The target is a Tll0287-like domain-containing protein from bacteria.

Target sequence: MKKTLIATLMAAMAGTAWAGDADVSALKEEGREIARQFLGTLKPELQKAMKSGGPVHAIDVCHKKAPQITAELSKKTGWELKRTSTKVRNPNNAPDEWEKRVLAQFEQQKARGADVKKLEVGEVVEENGHKVFRYAKAIPTGKVCVACHGAHVHAPVMEAIKTYYPHDQATGFKPGDIRGMFSFKKPL

Starting minibinder: DFEEMAEELFELFKREMREWMRRNGLEPFSEEDEDYIPPDGNGYTLREVKLLFSILMESFLFN

Predicted complex (target, then binder):
């Protein structure tokens, strides 16, 4: 009787829902861990730069080291990391077909009242005969982002943005707009 | 969360800047003064430094 009840419960649980959700959830957590590793690598660089050259130097080093750290993490983990937008000024940031569909889905969800900060999608797709996990997360135009892309940007900050993010100089976004999305993929 | 990670960077920046200022014989700053401009800076306020780290965390995946 106990073995029959256990087998029935396990069979019902194994046959229904968790394998697909667990795979996507684990892959999402792996992506978040990359962000934590980025932070853990950058913090010592901030400390070293502050000690050697002071606060302006620390800001400069952090922002200039960030692409190198990202490239190392992509190589180490096998993730392809991209930011894209519907208002693309750099062709390298143009959305592919999957990304275009996701941006449209995010705009539809926003139009139905969804919170842009919570818009994300993760799915396994097939590309060139190979399975790939694709993940995207919307980038809202918040109060902080308006300071970067709005009318209230102080001149020294504007110069820093031009230096560190030459491809992010696009303006015209309003609070609540979807500015773009992070787009990650990992070959499986 | 990128916002939390940006706050971690900003808090570390403030802690390291306080130590740097002490080593250089400079007066301590108030962390509540968001309009404070660190010495030898390009005129960034603490509010603007926090903004730059927020941008960094949003953009760390893009060159």

Every structure and every shift in binding described here is predicted, not measured.

## Design 1

What is the predicted net effect of D40E/N42L/L56H on the starting binder?

A large loss in binding. Binder loop residues 40 and 42 only graze the target, but L56, in the second helix, rests against target F38, L42, C62 and H63. The variant has no reliable modelled placement, possibly because polar histidine suits that oily patch poorly. The starting sequence remains the working design.

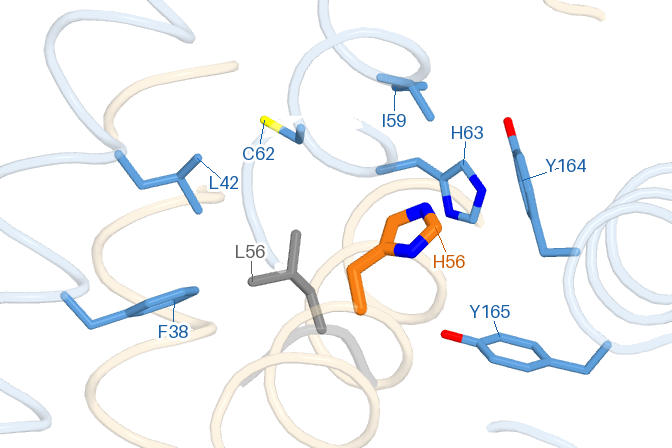
L56H is shown near target F38, L42, C62 and H63, with the old side chain gray, the new one orange and target residues blue. The close-ups each come from a single predicted structure, whose polar contacts are dashed; the text counts only contacts that most of the models share.

## Design 2

Is L9V/L12D/R23G tolerated without loss of predicted affinity?

No, it drops steeply. In the binder's first helix, L9 meets target L39 and L42, L12 meets target K43, L46 and Q47, and R23 is peripheral. No convincing complex forms. Shortening one leucine and replacing the other with a charge probably removes useful hydrophobic contact.

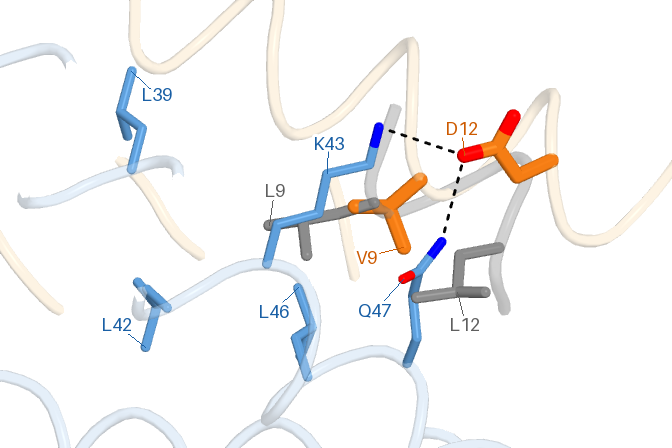
L9V/L12D is shown beside target L39, L42, K43, L46 and Q47.

## Design 3

Does computed binding rise after F13V/F60Y/F62D?

No, it falls sharply. Binder F13, in the first helix, contacts target M50, P55 and I59. Near the binder's tail, F60 reaches target A35 and F38, and F62 reaches target K82, R83 and F182. Making these rings smaller or more polar may spoil their fit, though the variant's position is too uncertain to tell.

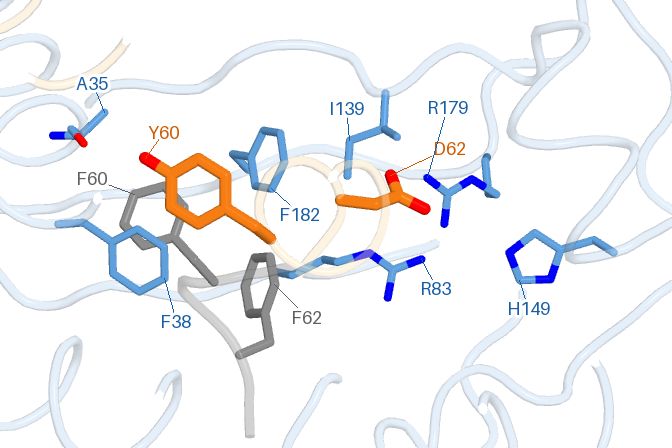
F60Y/F62D is overlaid on the earlier pose, near target A35, F38, R83 and F182.

## Design 4

Could Y44L/F53L/F62Q give the binder a tighter modelled hold?

No, a much looser one. Binder loop residue 44 keeps target P156 but loses I59 and A160. In the second helix, residue 53 gives up target L46, C62 and H63, while Q62 in the tail merely brushes the surface. The smaller side chains apparently cannot replace the rings' broad contact.

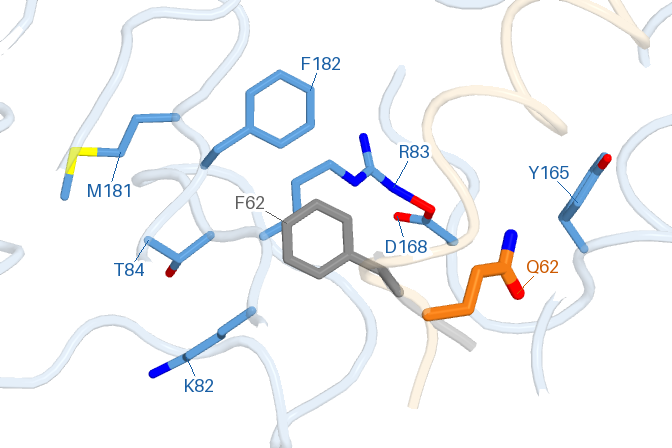
F62Q is shown with target K82, R83, Y165, D168 and F182.

## Design 5

What does E16L/L52K/E58R do to predicted binding overall?

It causes a large loss. Binder E16, in the first helix, hydrogen-bonds to target Q47. In the second, L52 touches target A160 and E58 forms a salt bridge with target R179. The variant finds no dependable placement. Arginine at 58 could repel its former partner, but that effect is not isolated.

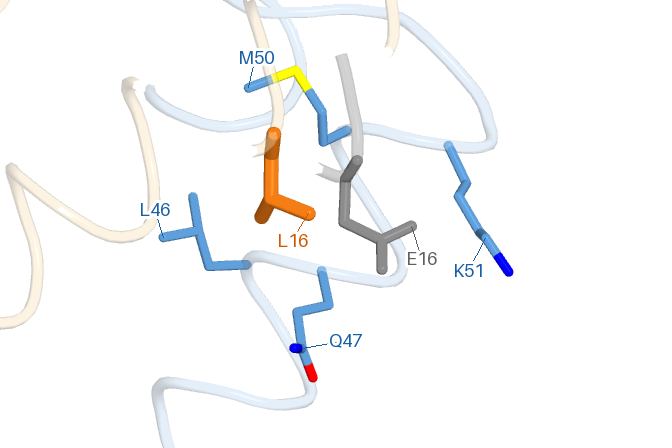
E16L is shown beside target L46, Q47, M50 and K51.

## Design 6

Can the binder take M5Q/L9Y/I37E without losing computed affinity?

Yes, and it improves greatly. In the first helix, Y9 keeps leucine's contacts with target L39 and L42, adds K43 and hydrogen-bonds to the L39 backbone. Binder Q5 retains target L39 but releases A35 and R36, and loop residue 37 has no lasting contact before or after.

The binder also shifts, moving its F2 from target F182 to L39, I139 and P140. Tyrosine plausibly helps by combining a ring for the leucines with a hydroxyl for the backbone, although credit belongs to the whole set. This becomes the working design.

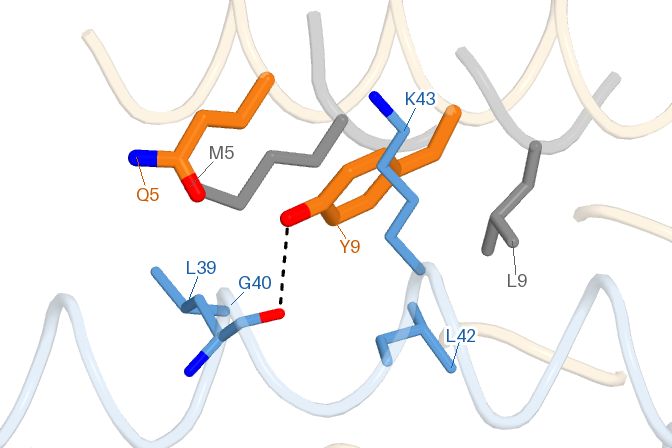
M5Q/L9Y is shown near target L39, G40, L42 and K43, with the old binder overlaid on the new pose.

## Design 7

Does predicted binding rise with Y9R/F13Q/L51E?

No, it falls far below the working design's. Both first-helix rings are removed, and a charge replaces second-helix L51, which nestles among target V146, H149, V157 and I161. No trustworthy complex emerges, perhaps because these largely nonpolar sites cannot repay polar groups for shedding water.

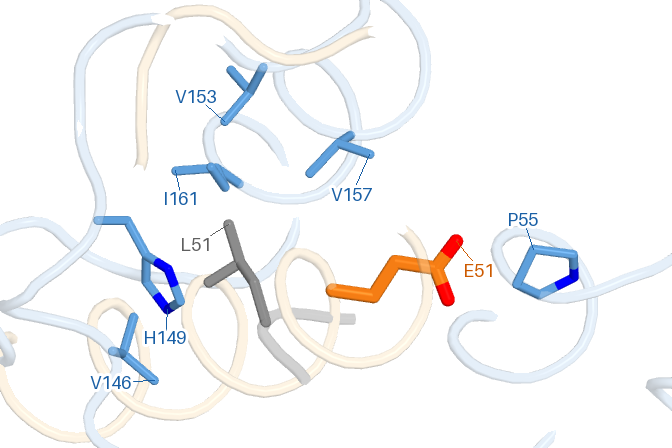
L51E is overlaid on the earlier pose, among target V146, H149, V157 and I161.

## Design 8

Could D1E/L51A/F60M tighten the computed hold?

No, it loosens greatly. Binder D1, at the chain's tip, hardly reaches the target. Alanine removes most of the L51 side chain, and flexible methionine replaces the second-helix ring lying against target F38, L42, C62, A66 and I69. Poorer filling of these sites is a reasonable guess, as the variant cannot be placed reliably.

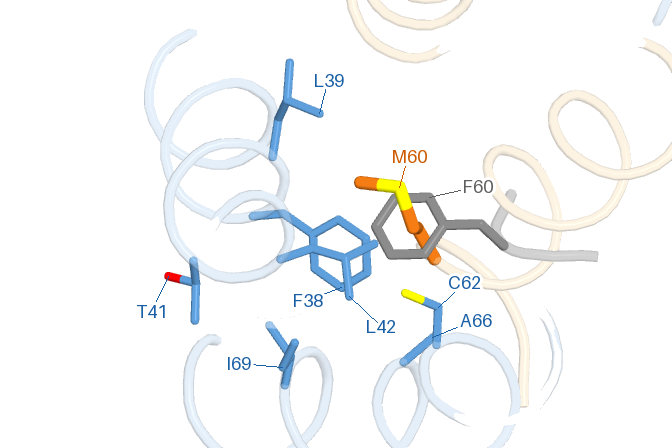
F60M is shown among target F38, L42, C62, A66 and I69.

## Design 9

What is the net effect of L12E/E48D/I55L on modelled binding?

A large loss. Binder residue 12 gains a charge beside target L46. In the second helix, E48 hydrogen-bonds to target H154, and I55 fits against target I59, A160, I161 and Y165. Aspartate may be too short and leucine differently shaped, but there is no dependable structure to confirm either idea.

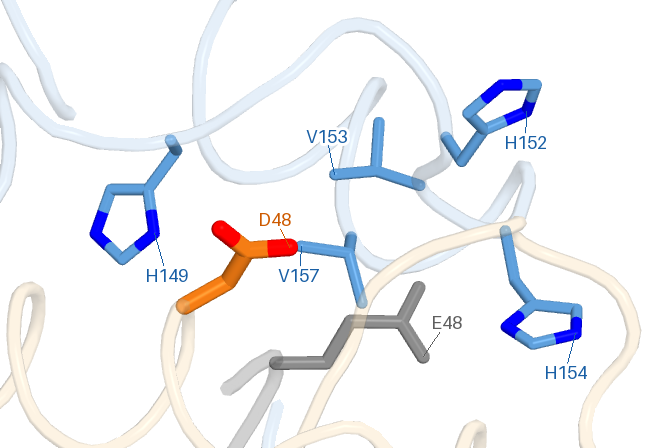
E48D is overlaid on the earlier pose, near target V153, H154 and V157.

## Design 10

Is L56Y/S59L/F62Y tolerated with predicted affinity intact?

No, much of it is lost. In the second helix, L56 sits against target L42, A58, I59 and C62, and S59 hydrogen-bonds to target H63. Tail residue F62 meets target I139, R179 and G180. All three replacements are larger, so crowding might explain why no clear bound arrangement appears.

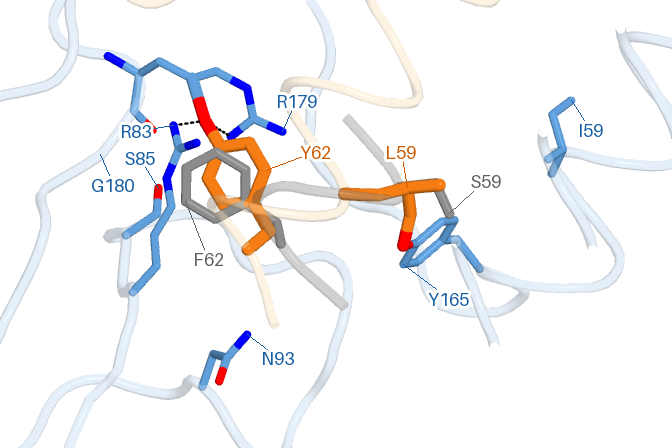
S59L/F62Y is shown with target I59, R83, Y165 and R179.

## Design 11

Does modelled binding rise after E8W/Y9F/L61W?

No, it falls steeply. In the first helix, W8 touches target K43 but cannot keep glutamate's salt bridge, and F9 touches target L39 without tyrosine's hydrogen bond. W61, ending the second helix, keeps its backbone bond to target R83 and adds F182. The added contact seems not to compensate for the lost polar bonds.

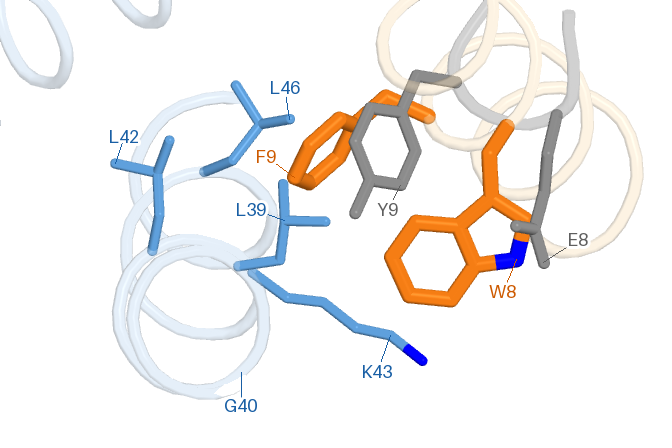
E8W/Y9F is shown beside target L39, K43 and L46.

## Design 12

Could Q5M/Y9L/E37V give a tighter predicted hold?

No, a far looser one. Binder residues 5 and 9 regain their starting identities and contacts, and the binder shifts, returning F2 to target F182. Residue 37 still makes no lasting contact. This suggests that the Q5 and Y9 pair underlies the earlier gain, without separating the two or excluding an indirect role for E37.

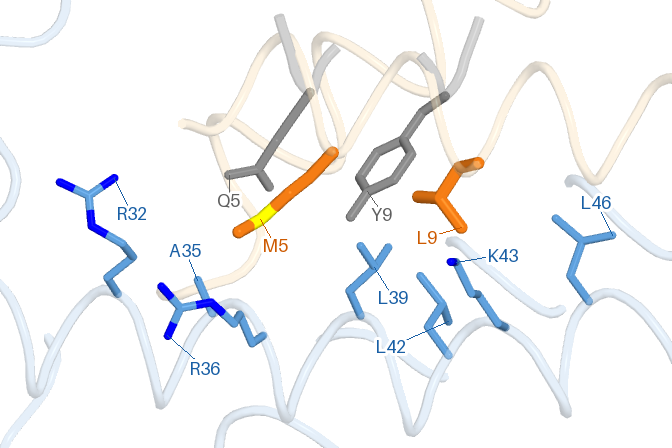
Q5M/Y9L is shown with target A35, R36, L39 and L42.

## Design 13

What is the computed net effect of D1E/E3K/R47K?

A large loss in binding. E1 now touches target R36, and second-helix residue 47 stays marginal. First-helix residue 3 loses target K117 and its salt bridge to K143, both lysines that K3 would be expected to repel. Binder F2 also leaves target I139 and P140, and Y9 loses its hydrogen bond, so the disturbance appears to spread.

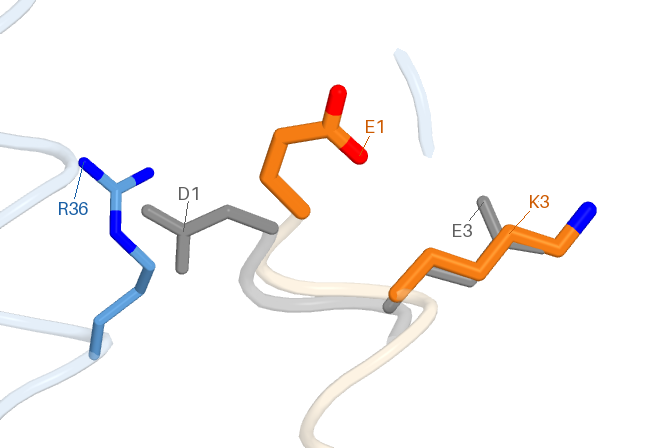
D1E/E3K is shown with target R36, with the old binder overlaid on the new pose.

## Design 14

Is F2Y/E16W/F62L tolerated without loss of modelled affinity?

No, the loss is large. In the first helix, Y2 keeps target L39 and P140 but loses I139, while W16 adds target L46. In the tail, L62 loses target I139 and G180 and gains a backbone bond to N93. Binder S59 also loses its bond to target H63. Reduced coverage of target I139 may contribute, but the mixed contacts identify no single cause.

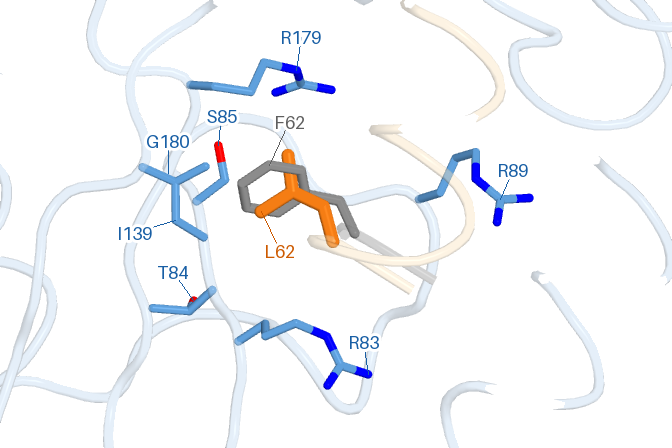
F62L is shown near target R83, I139, R179 and G180.

## Design 15

Is binding expected to rise after F2I/F13A/E16I?

No, it falls, though less severely. Along the first helix, I2 adds target K137 and F182, and I16 keeps target Q47 and M50. A13 retains target M50 but loses L46 and P55. Removing that ring may outweigh the new contacts.

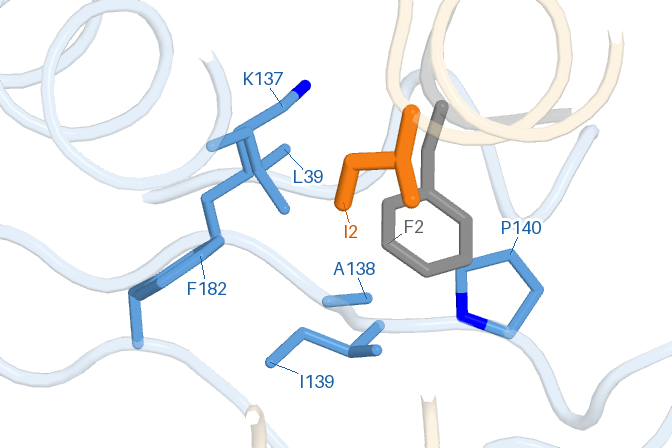
F2I is shown among target L39, K137, I139, P140 and F182.

## Design 16

Could M21L/S30N/E34P tighten the predicted hold?

Yes, it is tighter, and the changes are kept. Binder residue 21, in the first helix, and loop residues 30 and 34 make no lasting target contact in either form. Elsewhere, binder E16 gains a salt bridge to target K51, L56 reaches target L46, and L61 reaches target I139, while S59 loses its bond to target H63. The effect appears indirect. Proline might stiffen the loop, but the contacts do not establish why the set helps.

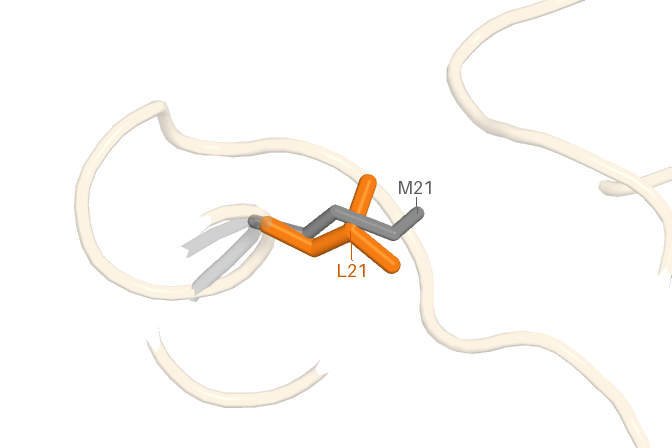
M21L is shown with no target residue close enough to draw.

## What this target wants

Design 16 is the best overall, with far better predicted binding than the start. It carries M5Q/L9Y/M21L/S30N/E34P/I37E.

Final sequence: DFEEQAEEYFELFKREMREWLRRNGLEPFNEEDPDYEPPDGNGYTLREVKLLFSILMESFLFN

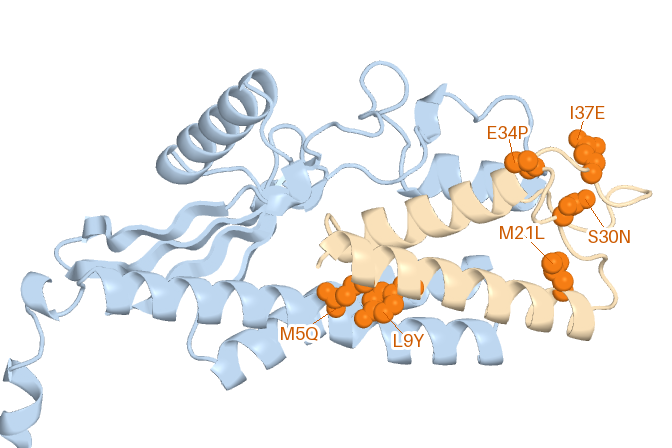
The whole final complex shows the target in pale blue and the binder in pale orange, with side chains that differ from the start as orange spheres.

Because changes always come in threes, preferences at single positions are inferences. The predictions favor a hydrophobic face across both binder helices: L12 and F13 against target L46, L51 and I55 against the patch around target V157 and I161, and L56 and F60 against target L42 and C62. At the binder's ends, they favor phenylalanines at 2 and 62, both touching target I139.

Around that face, they favor matched polar groups: binder Y9 bonding to the backbone of target L39, and binder glutamates 3, 8, 16, 48 and 58 facing target K117, K43, K51, H154 and R179, respectively. They disfavor sets that put charges on the hydrophobic face, shrink or crowd its side chains, reverse the charge at 3 or 58, or remove the Y9 hydroxyl.